Changes to a nanobody designed against HypA

The target is the hydrogenase maturation factor HypA from Planctomycetales. The site comprises a helix, the loop that follows it and the edge of a strand near the C terminus. All structures and binding changes described here are computational predictions, not experimental observations.

Target sequence: MHEMSLVQSLLGQVEALMREQQAESVVSIRVSVGRFSGVEPELFRSGYDTVVGLTPVRGAELELVDVPLESRCRACGRRFVHEQFRFECPSCRSRELDVERGEELILDSVTLEQAEESAVG

Starting nanobody: QVQLQESGGGLVQPGGSLRLSCAASGFTFPIEAMGWFRQAPGKEREFVAASSLIDGSTNYADSVKGRFTISTDNAKNTVYLQMNSLNSGDTAVYYCAAEGEVPLNPNQRVPIEYWGQGTQVTVSS

The predicted pose of the binder on its target:
Amino acid sequence: MHEMSLVQSLLGQVEALMREQQAESVVSIRVSVGRFSGVEPELFRSGYDTVVGLTPVRGAELELVDVPLESRCRACGRRFVHEQFRFECPSCRSRELDVERGEELILDSVTLEQAEESAVG
Amino acid sequence: QVQLQESGGGLVQPGGSLRLSCAASGFTFPIEAMGWFRQAPGKEREFVAASSLIDGSTNYADSVKGRFTISTDNAKNTVYLQMNSLNSGDTAVYYCAAEGEVPLNPNQRVPIEYWGQGTQVTVSS
């Protein structure tokens, strides 16, 4: 499944960050989900919830942020959020656009924490 | 070893003062900001104060503005929180946090927040 593969990739990245930063746990993960990324947020969250407990990332809160398709017009410079399937500048109707957001799944931030010290282990 | 070492918590009377400190050591990325969050029983962790190590700007939650002052000692990688006029609503575990960016892959960096273990502040009623 497409979403499950992305979840596993995300968890691998976060696990690598944990190791590199010598963190004992992950508090939260923020992920931007572009509306045109091909990712269904509910399926992504479900996949995350299914597998995260089997990883060192267990217990981390997943925050999914919905990101609409956003472009800048090359002709007039206007930055705008696309209405449903409209691909022209609302000011000048140019189709010369640079898409800036809304097409990808992006790891925005990770919050890490030192583990509490355990009594003699 | 990467570590945030918080200190200065304890029991205090209403109207009293405490000074929290947090020393950062062993970090492999440049720390760009340090700050404090807190969590009271039964509540979510909330932002308290932060200071940029880049430009020195400070930022406070509305509930503490005017009563709390954040400061840093960059030579020691240490942040302080002076807490004055404490009331029962300030009772919480206070967490030090350090923020910066780290590489995720050759073309991508990701913001990281790194939180300490916390120090308890209790304002007696």
């Amino acid at each position: 499944m497409h979403e499950m593969s992305l979840v596993q990739s995300l968890l691998g990245q976060v696990e690598a960050l944990m190791r590199e930063q010598q963190a004992e746990s992950v508090v939260s993960i923020r992920v931007s989900v572009g509306r045109f990324s091909g990712v269904e947020p509910e399926l992504f969250r479900s996949g995350y919830d299914t597998v995260v407990g089997l990883t060192p990332v267990r217990g981390a809160e997943l925050e999914l942020v919905d990101v609409p398709l956003e472009s800048r017009c090359r002709a007039c410079g206007r930055r705008f959020v696309h209405e449903q399937f409209r691909f022209e500048c609302p000011s000048c109707r140019s189709r010369e656009l640079d898409v800036e957001r809304g097409e990808e799944l992006i790891l925005d931030s990770v919050t890490l924490e030192q583990a509490e010290e355990s009594a003699v282990g | 070893q990467v570590q945030l070492q918080e200190s200065g918590g304890g029991l205090v009377q209403p109207g009293g003062s405490l000074r929290l400190s947090c020393a950062a050591s062993g970090f492999t990325f440049p720390i760009e900001a340090m700050g404090w969050f807190r969590q009271a029983p039964g509540k979510e962790r909330e932002f308290v104060a932060a200071s940029s190590l880049i430009d020195g700007s400070t930022n406070y939650a509305d509930s503490v503005k005017g009563r709390f002052t954040i400061s840093t000692d960059n030579a020691k990688n240490t942040v302080y929180l002076q807490m004055n006029s404490l009331n029962s609503g300030d009772t919480a575990v206070y967490y030090c946090a350090a923020e910066g960016e780290v590489p995720l892959n050759p073309n991508q960096r990701v913001p990281i927040e790194y939180w300490g273990q916390g120090t308890q502040v209790t304002v007696s009623s």

Numbering is sequential along each chain and follows no antibody scheme. Initially, the binder's CDR3 pairs with the target strand at Val110 and Leu112, while its CDR1 meets target Gln21. Framework residues extend the interface, including a salt bridge from binder Arg45 to target Glu113. Each trial is compared with the parent, the best design up to that point.

For the variant with histidine in place of binder Glu113, in CDR3, predicted binding strength grows. Both residues form backbone hydrogen bonds with target Val110 and Leu112 and lie against target Thr111, and binder Thr28 loses its hydrogen bond to target Gln21. These contacts do not explain the gain, although removing a negative charge near an acidic stretch of the target may help. The variant becomes the parent.

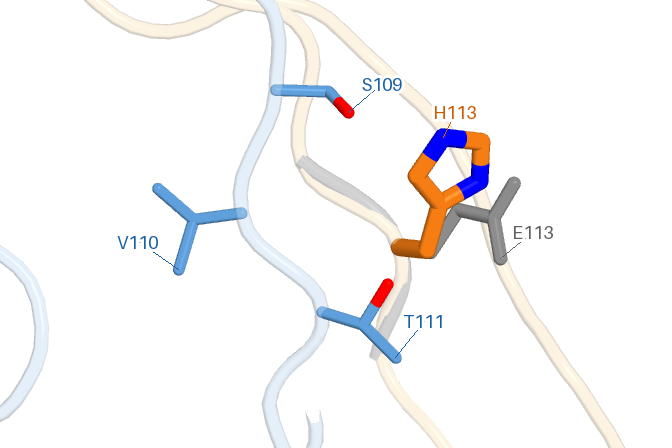
Histidine in place of binder Glu113, with the old side chain gray, the new one orange and target Ser109, Val110 and Thr111 blue. Here and below, any dashes link polar atoms that lie close in one sampled model; the description keeps to bonds found in a majority of the models.

With tryptophan installed in place of Glu101 in CDR3, the binder is predicted to be far inferior. The glutamate has no persistent contact with the target, yet the variant cannot be placed reliably. The bulky ring may disturb the loop's shape. The parent is retained.

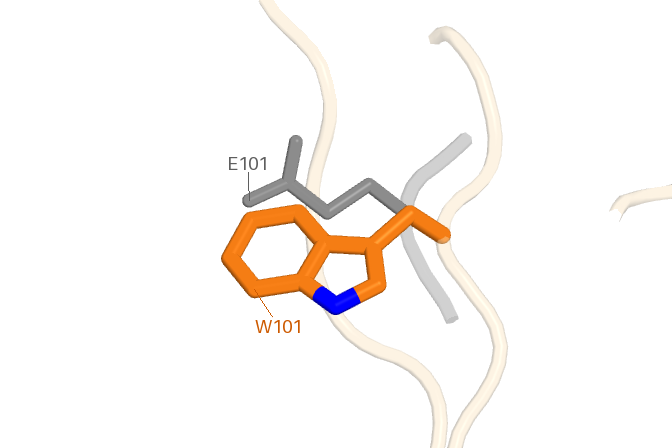
Tryptophan in place of binder Glu101, with no target residue near enough to draw.

If CDR3 receives phenylalanine in place of Val102, valine in place of Leu104 and lysine in place of Tyr114, predicted binding falls sharply. In the parent, Val102 grazes target Leu17 and Gln21, and Leu104 rests on target Gln13, Leu17 and Leu107. Binder Tyr114 contacts target Gln21, Ala23, Leu112 and Gln114 and hydrogen-bonds to the backbone of target Gln22. Lysine would be a poor substitute for that ring, but the variant has no dependable pose and the changes cannot be separated. All are dropped.

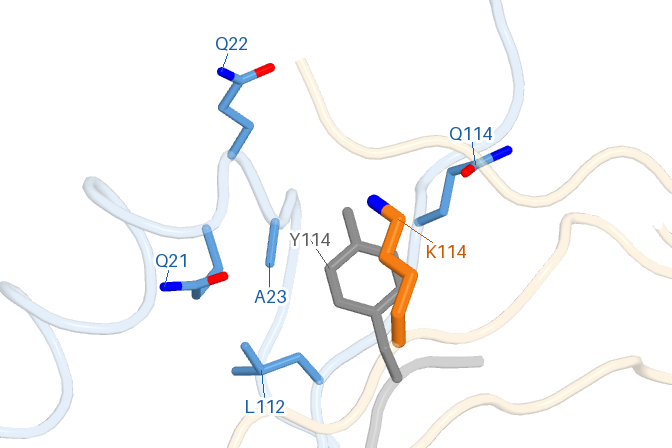
Lysine in place of binder Tyr114, overlaid on the parent's pose beside target Gln21, Gln22, Ala23, Leu112 and Gln114.

The next trial puts isoleucine in place of binder Leu104, tryptophan in place of Ile112 and isoleucine in place of Tyr114. The predicted outcome is a large decline, again with no reliable placement. Binder Ile112 normally sits against target Leu112, where tryptophan may be too large, and the other changes reshape side chains that meet the helix. The parent stands.

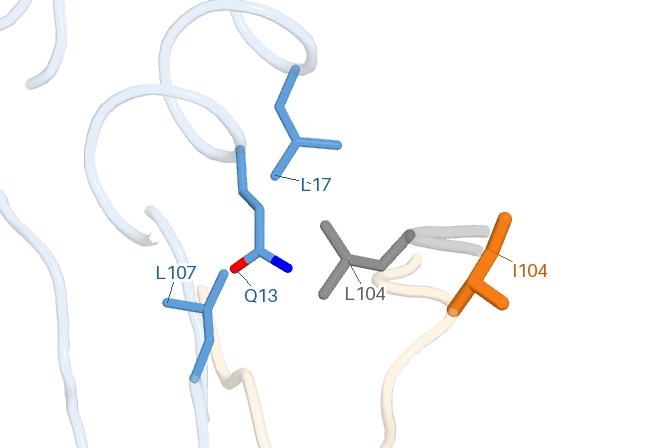
Isoleucine in place of binder Leu104, overlaid on the parent's pose near target Gln13, Leu17 and Leu107.

For the CDR3 variant with aspartate in place of Asn107, proline in place of Arg109 and leucine in place of Pro111, predicted binding strengthens. Binder position 107 stays clear of the target, and Pro109 only brushes target Leu107 and Asp108. Binder Leu111 keeps the backbone hydrogen bond to target Val110 and adds one to target Asp108. Unlike proline, leucine has a backbone NH to donate, so extended strand pairing is a plausible, though not isolated, cause. Binder Thr28 also regains its bond to target Gln21, and binder Ile112 reaches target Leu17. All three changes are carried forward.

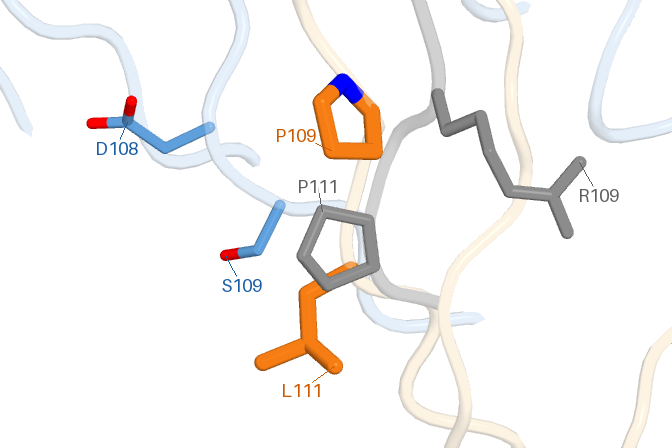
Leucine in place of binder Pro111 and proline in place of Arg109, beside target Asp108 and Ser109.

With leucine in place of Val110, isoleucine in place of Leu111 and tryptophan in place of Tyr114, the binder is predicted to be much weaker. The first two positions keep their contacts. Tryptophan covers the same target residues as tyrosine but loses the hydrogen bonds to the backbone of target Gln21 and Gln22, and binder Val2 separates from target Gln22. The missing tyrosine hydroxyl may account for part of the decline. The parent is unchanged.

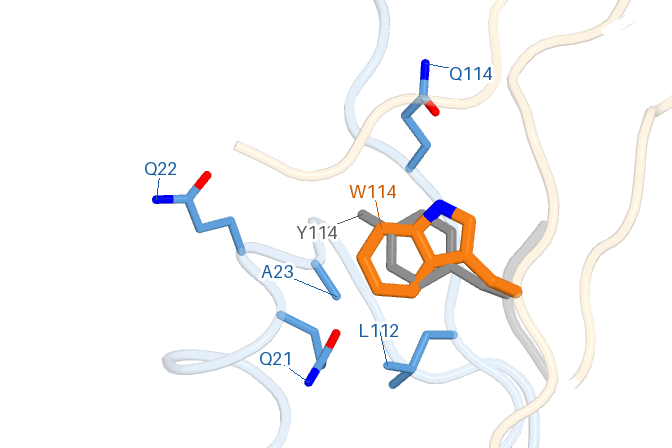
Tryptophan in place of binder Tyr114, among target Gln21, Gln22, Ala23, Leu112 and Gln114.

If serine is introduced in place of binder His113, predicted binding stays about flat. The backbone bonds to target Val110 and Leu112 persist, as does contact with target Thr111. The earlier gain here therefore seems to owe more to removing glutamate than to adding a ring. Histidine is kept.

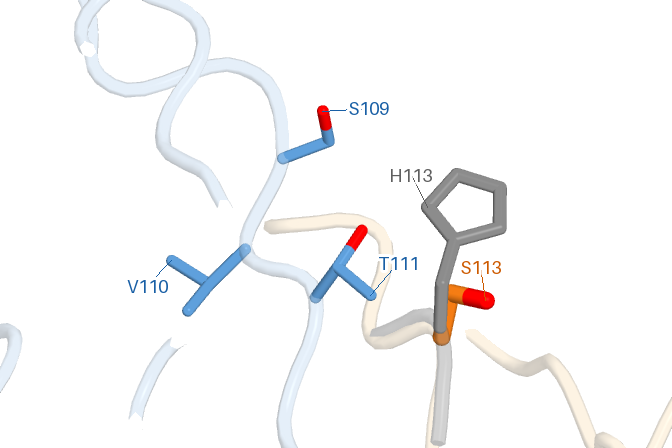
Serine in place of binder His113, opposite target Ser109, Val110 and Thr111.

Two changes are then made to the binder: alanine in place of Leu111 and isoleucine in place of His113. The predicted outcome is a decline. Both positions keep their backbone bonds and still touch target Ser109 and Thr111, respectively, so the contacts offer no explanation. Alanine may simply cover less surface. Neither change is adopted.

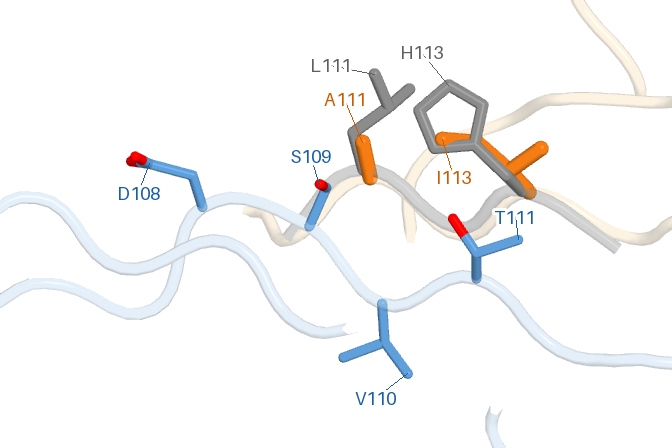
Isoleucine in place of binder His113 and alanine in place of Leu111, along target Asp108 to Thr111.

For the variant with aspartate in place of binder Thr28 and threonine in place of both Val102 and Leu104, predicted binding strength shrinks greatly, and no convincing pose emerges. In the parent, Thr28 hydrogen-bonds to target Gln21, while Val102 and Leu104 cover target Leu17. Polar hydroxyls probably suit that hydrophobic surface poorly, though the aspartate may also contribute. The parent remains.

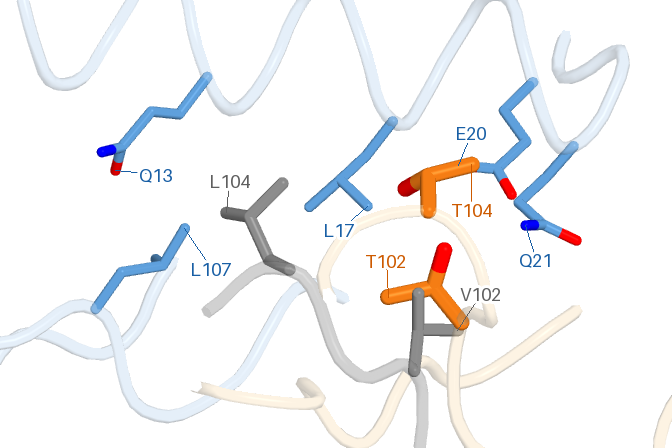
Threonine in place of binder Val102 and Leu104, overlaid on the parent's pose near target Gln13, Leu17 and Gln21.

With tyrosine in place of Thr28, asparagine in place of Leu111 and tryptophan in place of Tyr114, the binder is expected to be inferior. Tyr28 trades threonine's hydrogen bond to target Gln21 for one to target Gln22 and lies against both, while Asn111 preserves the strand pairing. Trp114 reaches target Glu113 but again lacks tyrosine's hydrogen bonds, and binder Val2 loses hold of target Gln21 and Gln22. The recurring losses suggest that tryptophan fits this corner poorly. The variant is set aside.

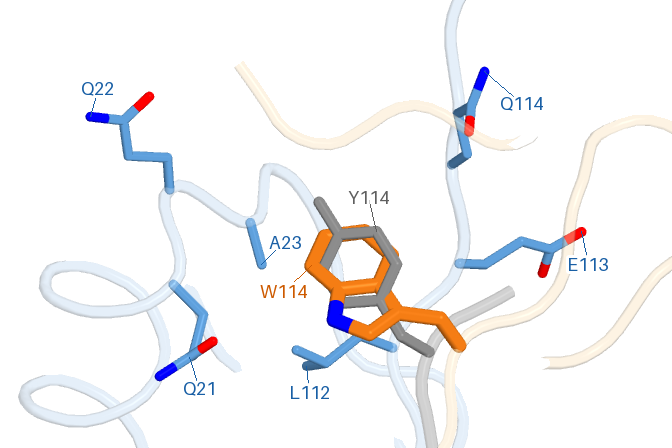
Tryptophan in place of binder Tyr114, near target Gln21 to Ala23 and Leu112 to Gln114.

If the binder receives glycine in place of Leu104, leucine in place of Val110 and threonine in place of Leu111, predicted binding goes down steeply. The binder shifts, and none of these positions retains a stable contact. Binder Arg45 loses its salt bridge, and binder Ile112 leaves target Leu112. Glycine removes a side chain that rested on the helix, which may help unseat the loop. The parent is kept.

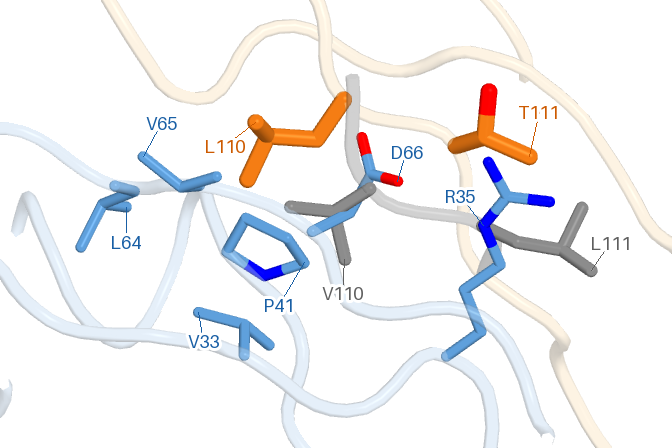
Leucine in place of binder Val110 and threonine in place of Leu111, with the parent overlaid on the variant's pose near target Val33, Arg35 and Leu64 to Asp66.

A further trial places arginine in place of binder Leu111, leucine in place of Ile112 and aspartate in place of Tyr114. The predicted outcome is a large decline, with no trustworthy pose. These positions pair with the strand and cover target Leu17 and Leu112. A short, charged aspartate is unlikely to reproduce the tyrosine's packing, but its share of the loss is unknown. The changes are discarded.

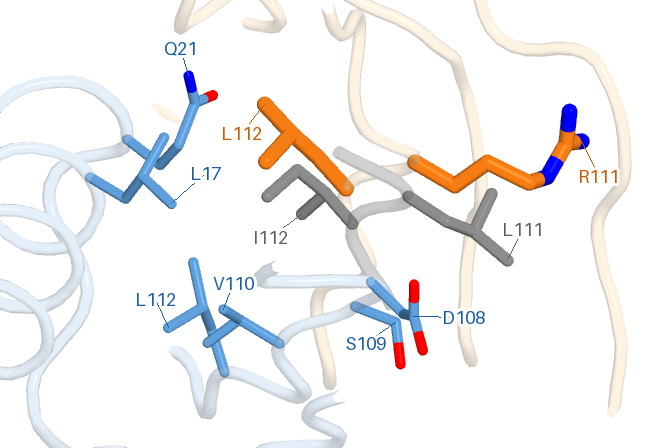
Arginine in place of binder Leu111 and leucine in place of Ile112, overlaid on the parent's pose near target Leu17, Ser109, Val110 and Leu112.

For the CDR3 variant with arginine in place of Pro103 and histidine in place of Gln108, predicted binding strength increases. Neither residue at binder position 103 holds a lasting target contact. His108 keeps glutamine's contact with target Ile106 and exchanges a hydrogen bond to target Glu104 for one to the backbone of target Leu107. This may secure the end of the paired strand, although arginine could also help by offsetting the target's negative charge. Both changes enter the parent.

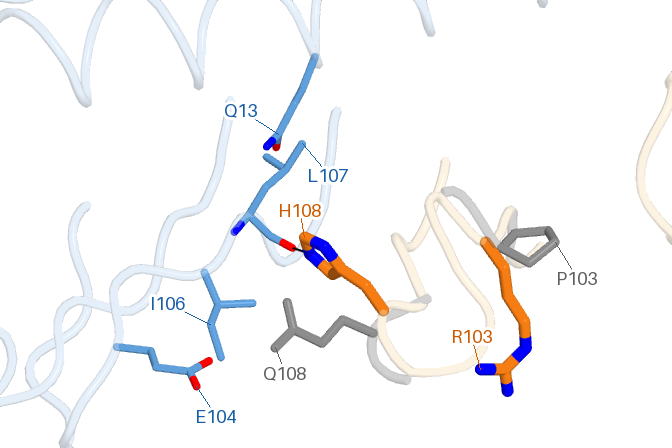
Histidine in place of binder Gln108 and arginine in place of Pro103, near target Gln13, Glu104, Ile106 and Leu107.

With isoleucine alone installed in place of Tyr114, the binder is predicted to be weaker. Isoleucine still touches target Gln21 and Leu112, but no longer reaches target Ala23 or Gln114, and the hydrogen bonds to the target backbone disappear. Binder Val2 and Gln117 lose contact with target Gln22 and Gln114, respectively. This single change suggests that tyrosine's reach and hydroxyl both matter, and tyrosine stays.

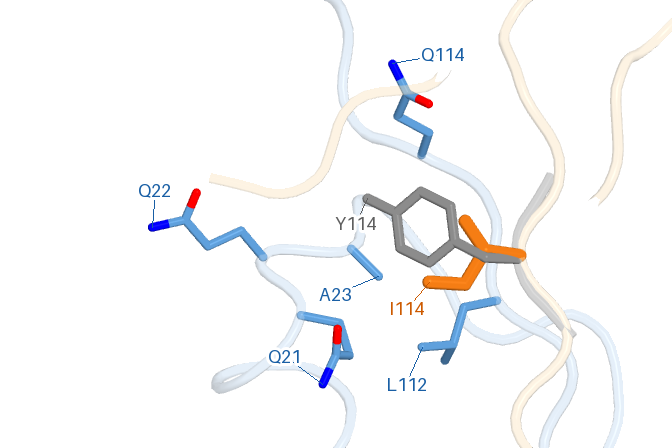
Isoleucine in place of binder Tyr114, beside target Gln21, Gln22, Ala23, Leu112 and Gln114.

If methionine is introduced in place of binder Leu53, in CDR2, predicted binding is essentially level. Neither side chain engages the target consistently, which fits the neutral result. Leucine is retained.

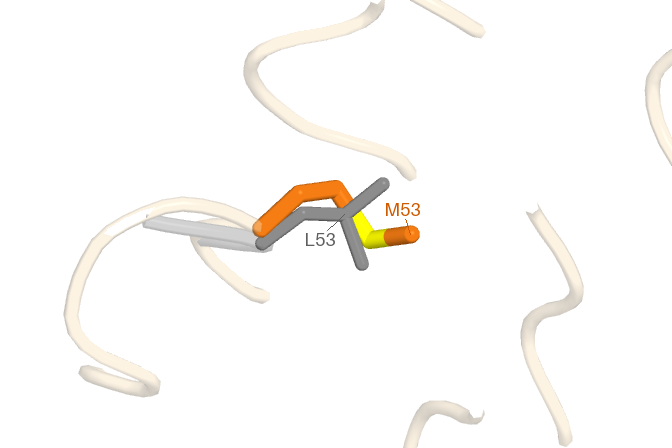
Methionine in place of binder Leu53, with no target residue within drawing range.

A change is made in the binder's CDR1: proline in place of Phe29. The predicted outcome is a large decline. Phenylalanine rests on target Gln21, whereas proline scarcely reaches it. Binder Tyr114 gains a hydrogen bond to that glutamine, but binder Val2 loses its contacts with target Gln21 and Gln22. The ring probably supports this edge of the interface, and proline may also distort the loop. The parent stands.

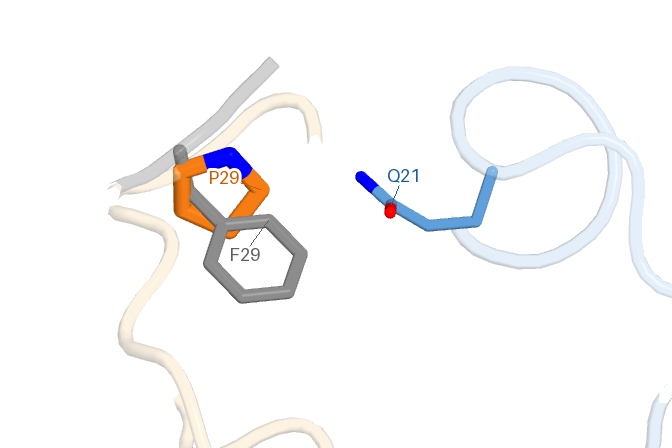
Proline in place of binder Phe29, next to target Gln21.

For the variant with glutamine in place of both binder Phe29 and Val110, predicted binding strength drops greatly, and the pose is unresolved. Besides removing the ring from target Gln21, this puts a polar amide where valine meets target Leu17, Leu107 and Ser109. Either change could be responsible, and neither is kept.

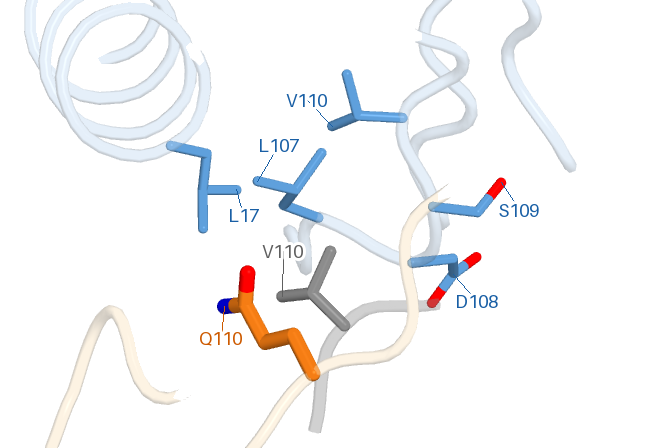
Glutamine in place of binder Val110, overlaid on the parent's pose near target Leu17 and Leu107 to Val110.

The best design overall is the last parent, which carries Arg103, Asp107, His108, Pro109, Leu111 and His113, all in CDR3. It is predicted to bind far better than the starting nanobody, and its interface is modelled with confidence.

Final nanobody: QVQLQESGGGLVQPGGSLRLSCAASGFTFPIEAMGWFRQAPGKEREFVAASSLIDGSTNYADSVKGRFTISTDNAKNTVYLQMNSLNSGDTAVYYCAAEGEVRLNPDHPVLIHYWGQGTQVTVSS

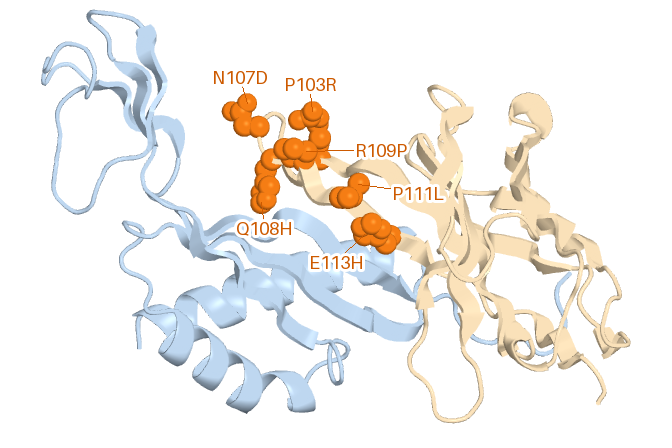
The final complex, with the target pale blue, the binder pale orange and side chains that differ from the start as orange spheres.

The predictions favor a binder that pairs its backbone with the target strand from Asp108 to Gln114, through binder positions 111, 113 and 115. Leucine is favored at 111 and a neutral polar residue, histidine or serine, at 113, while binder His108 extends the hydrogen bonding to target Leu107. The hydrophobic surface around target Leu17, Leu107 and Leu112 appears to suit the binder's aliphatic Val102, Leu104, Val110 and Ile112, although these were changed only in combination. At the helix end, the predictions favor binder Phe29 against target Gln21 and binder Tyr114 for its ring and its hydrogen bonds to the target backbone. They disfavor glutamate at binder position 113, proline at 29, replacement of Tyr114, combinations that put polar groups against the target's leucines, and tryptophan at 101, even though that position makes no steady contact.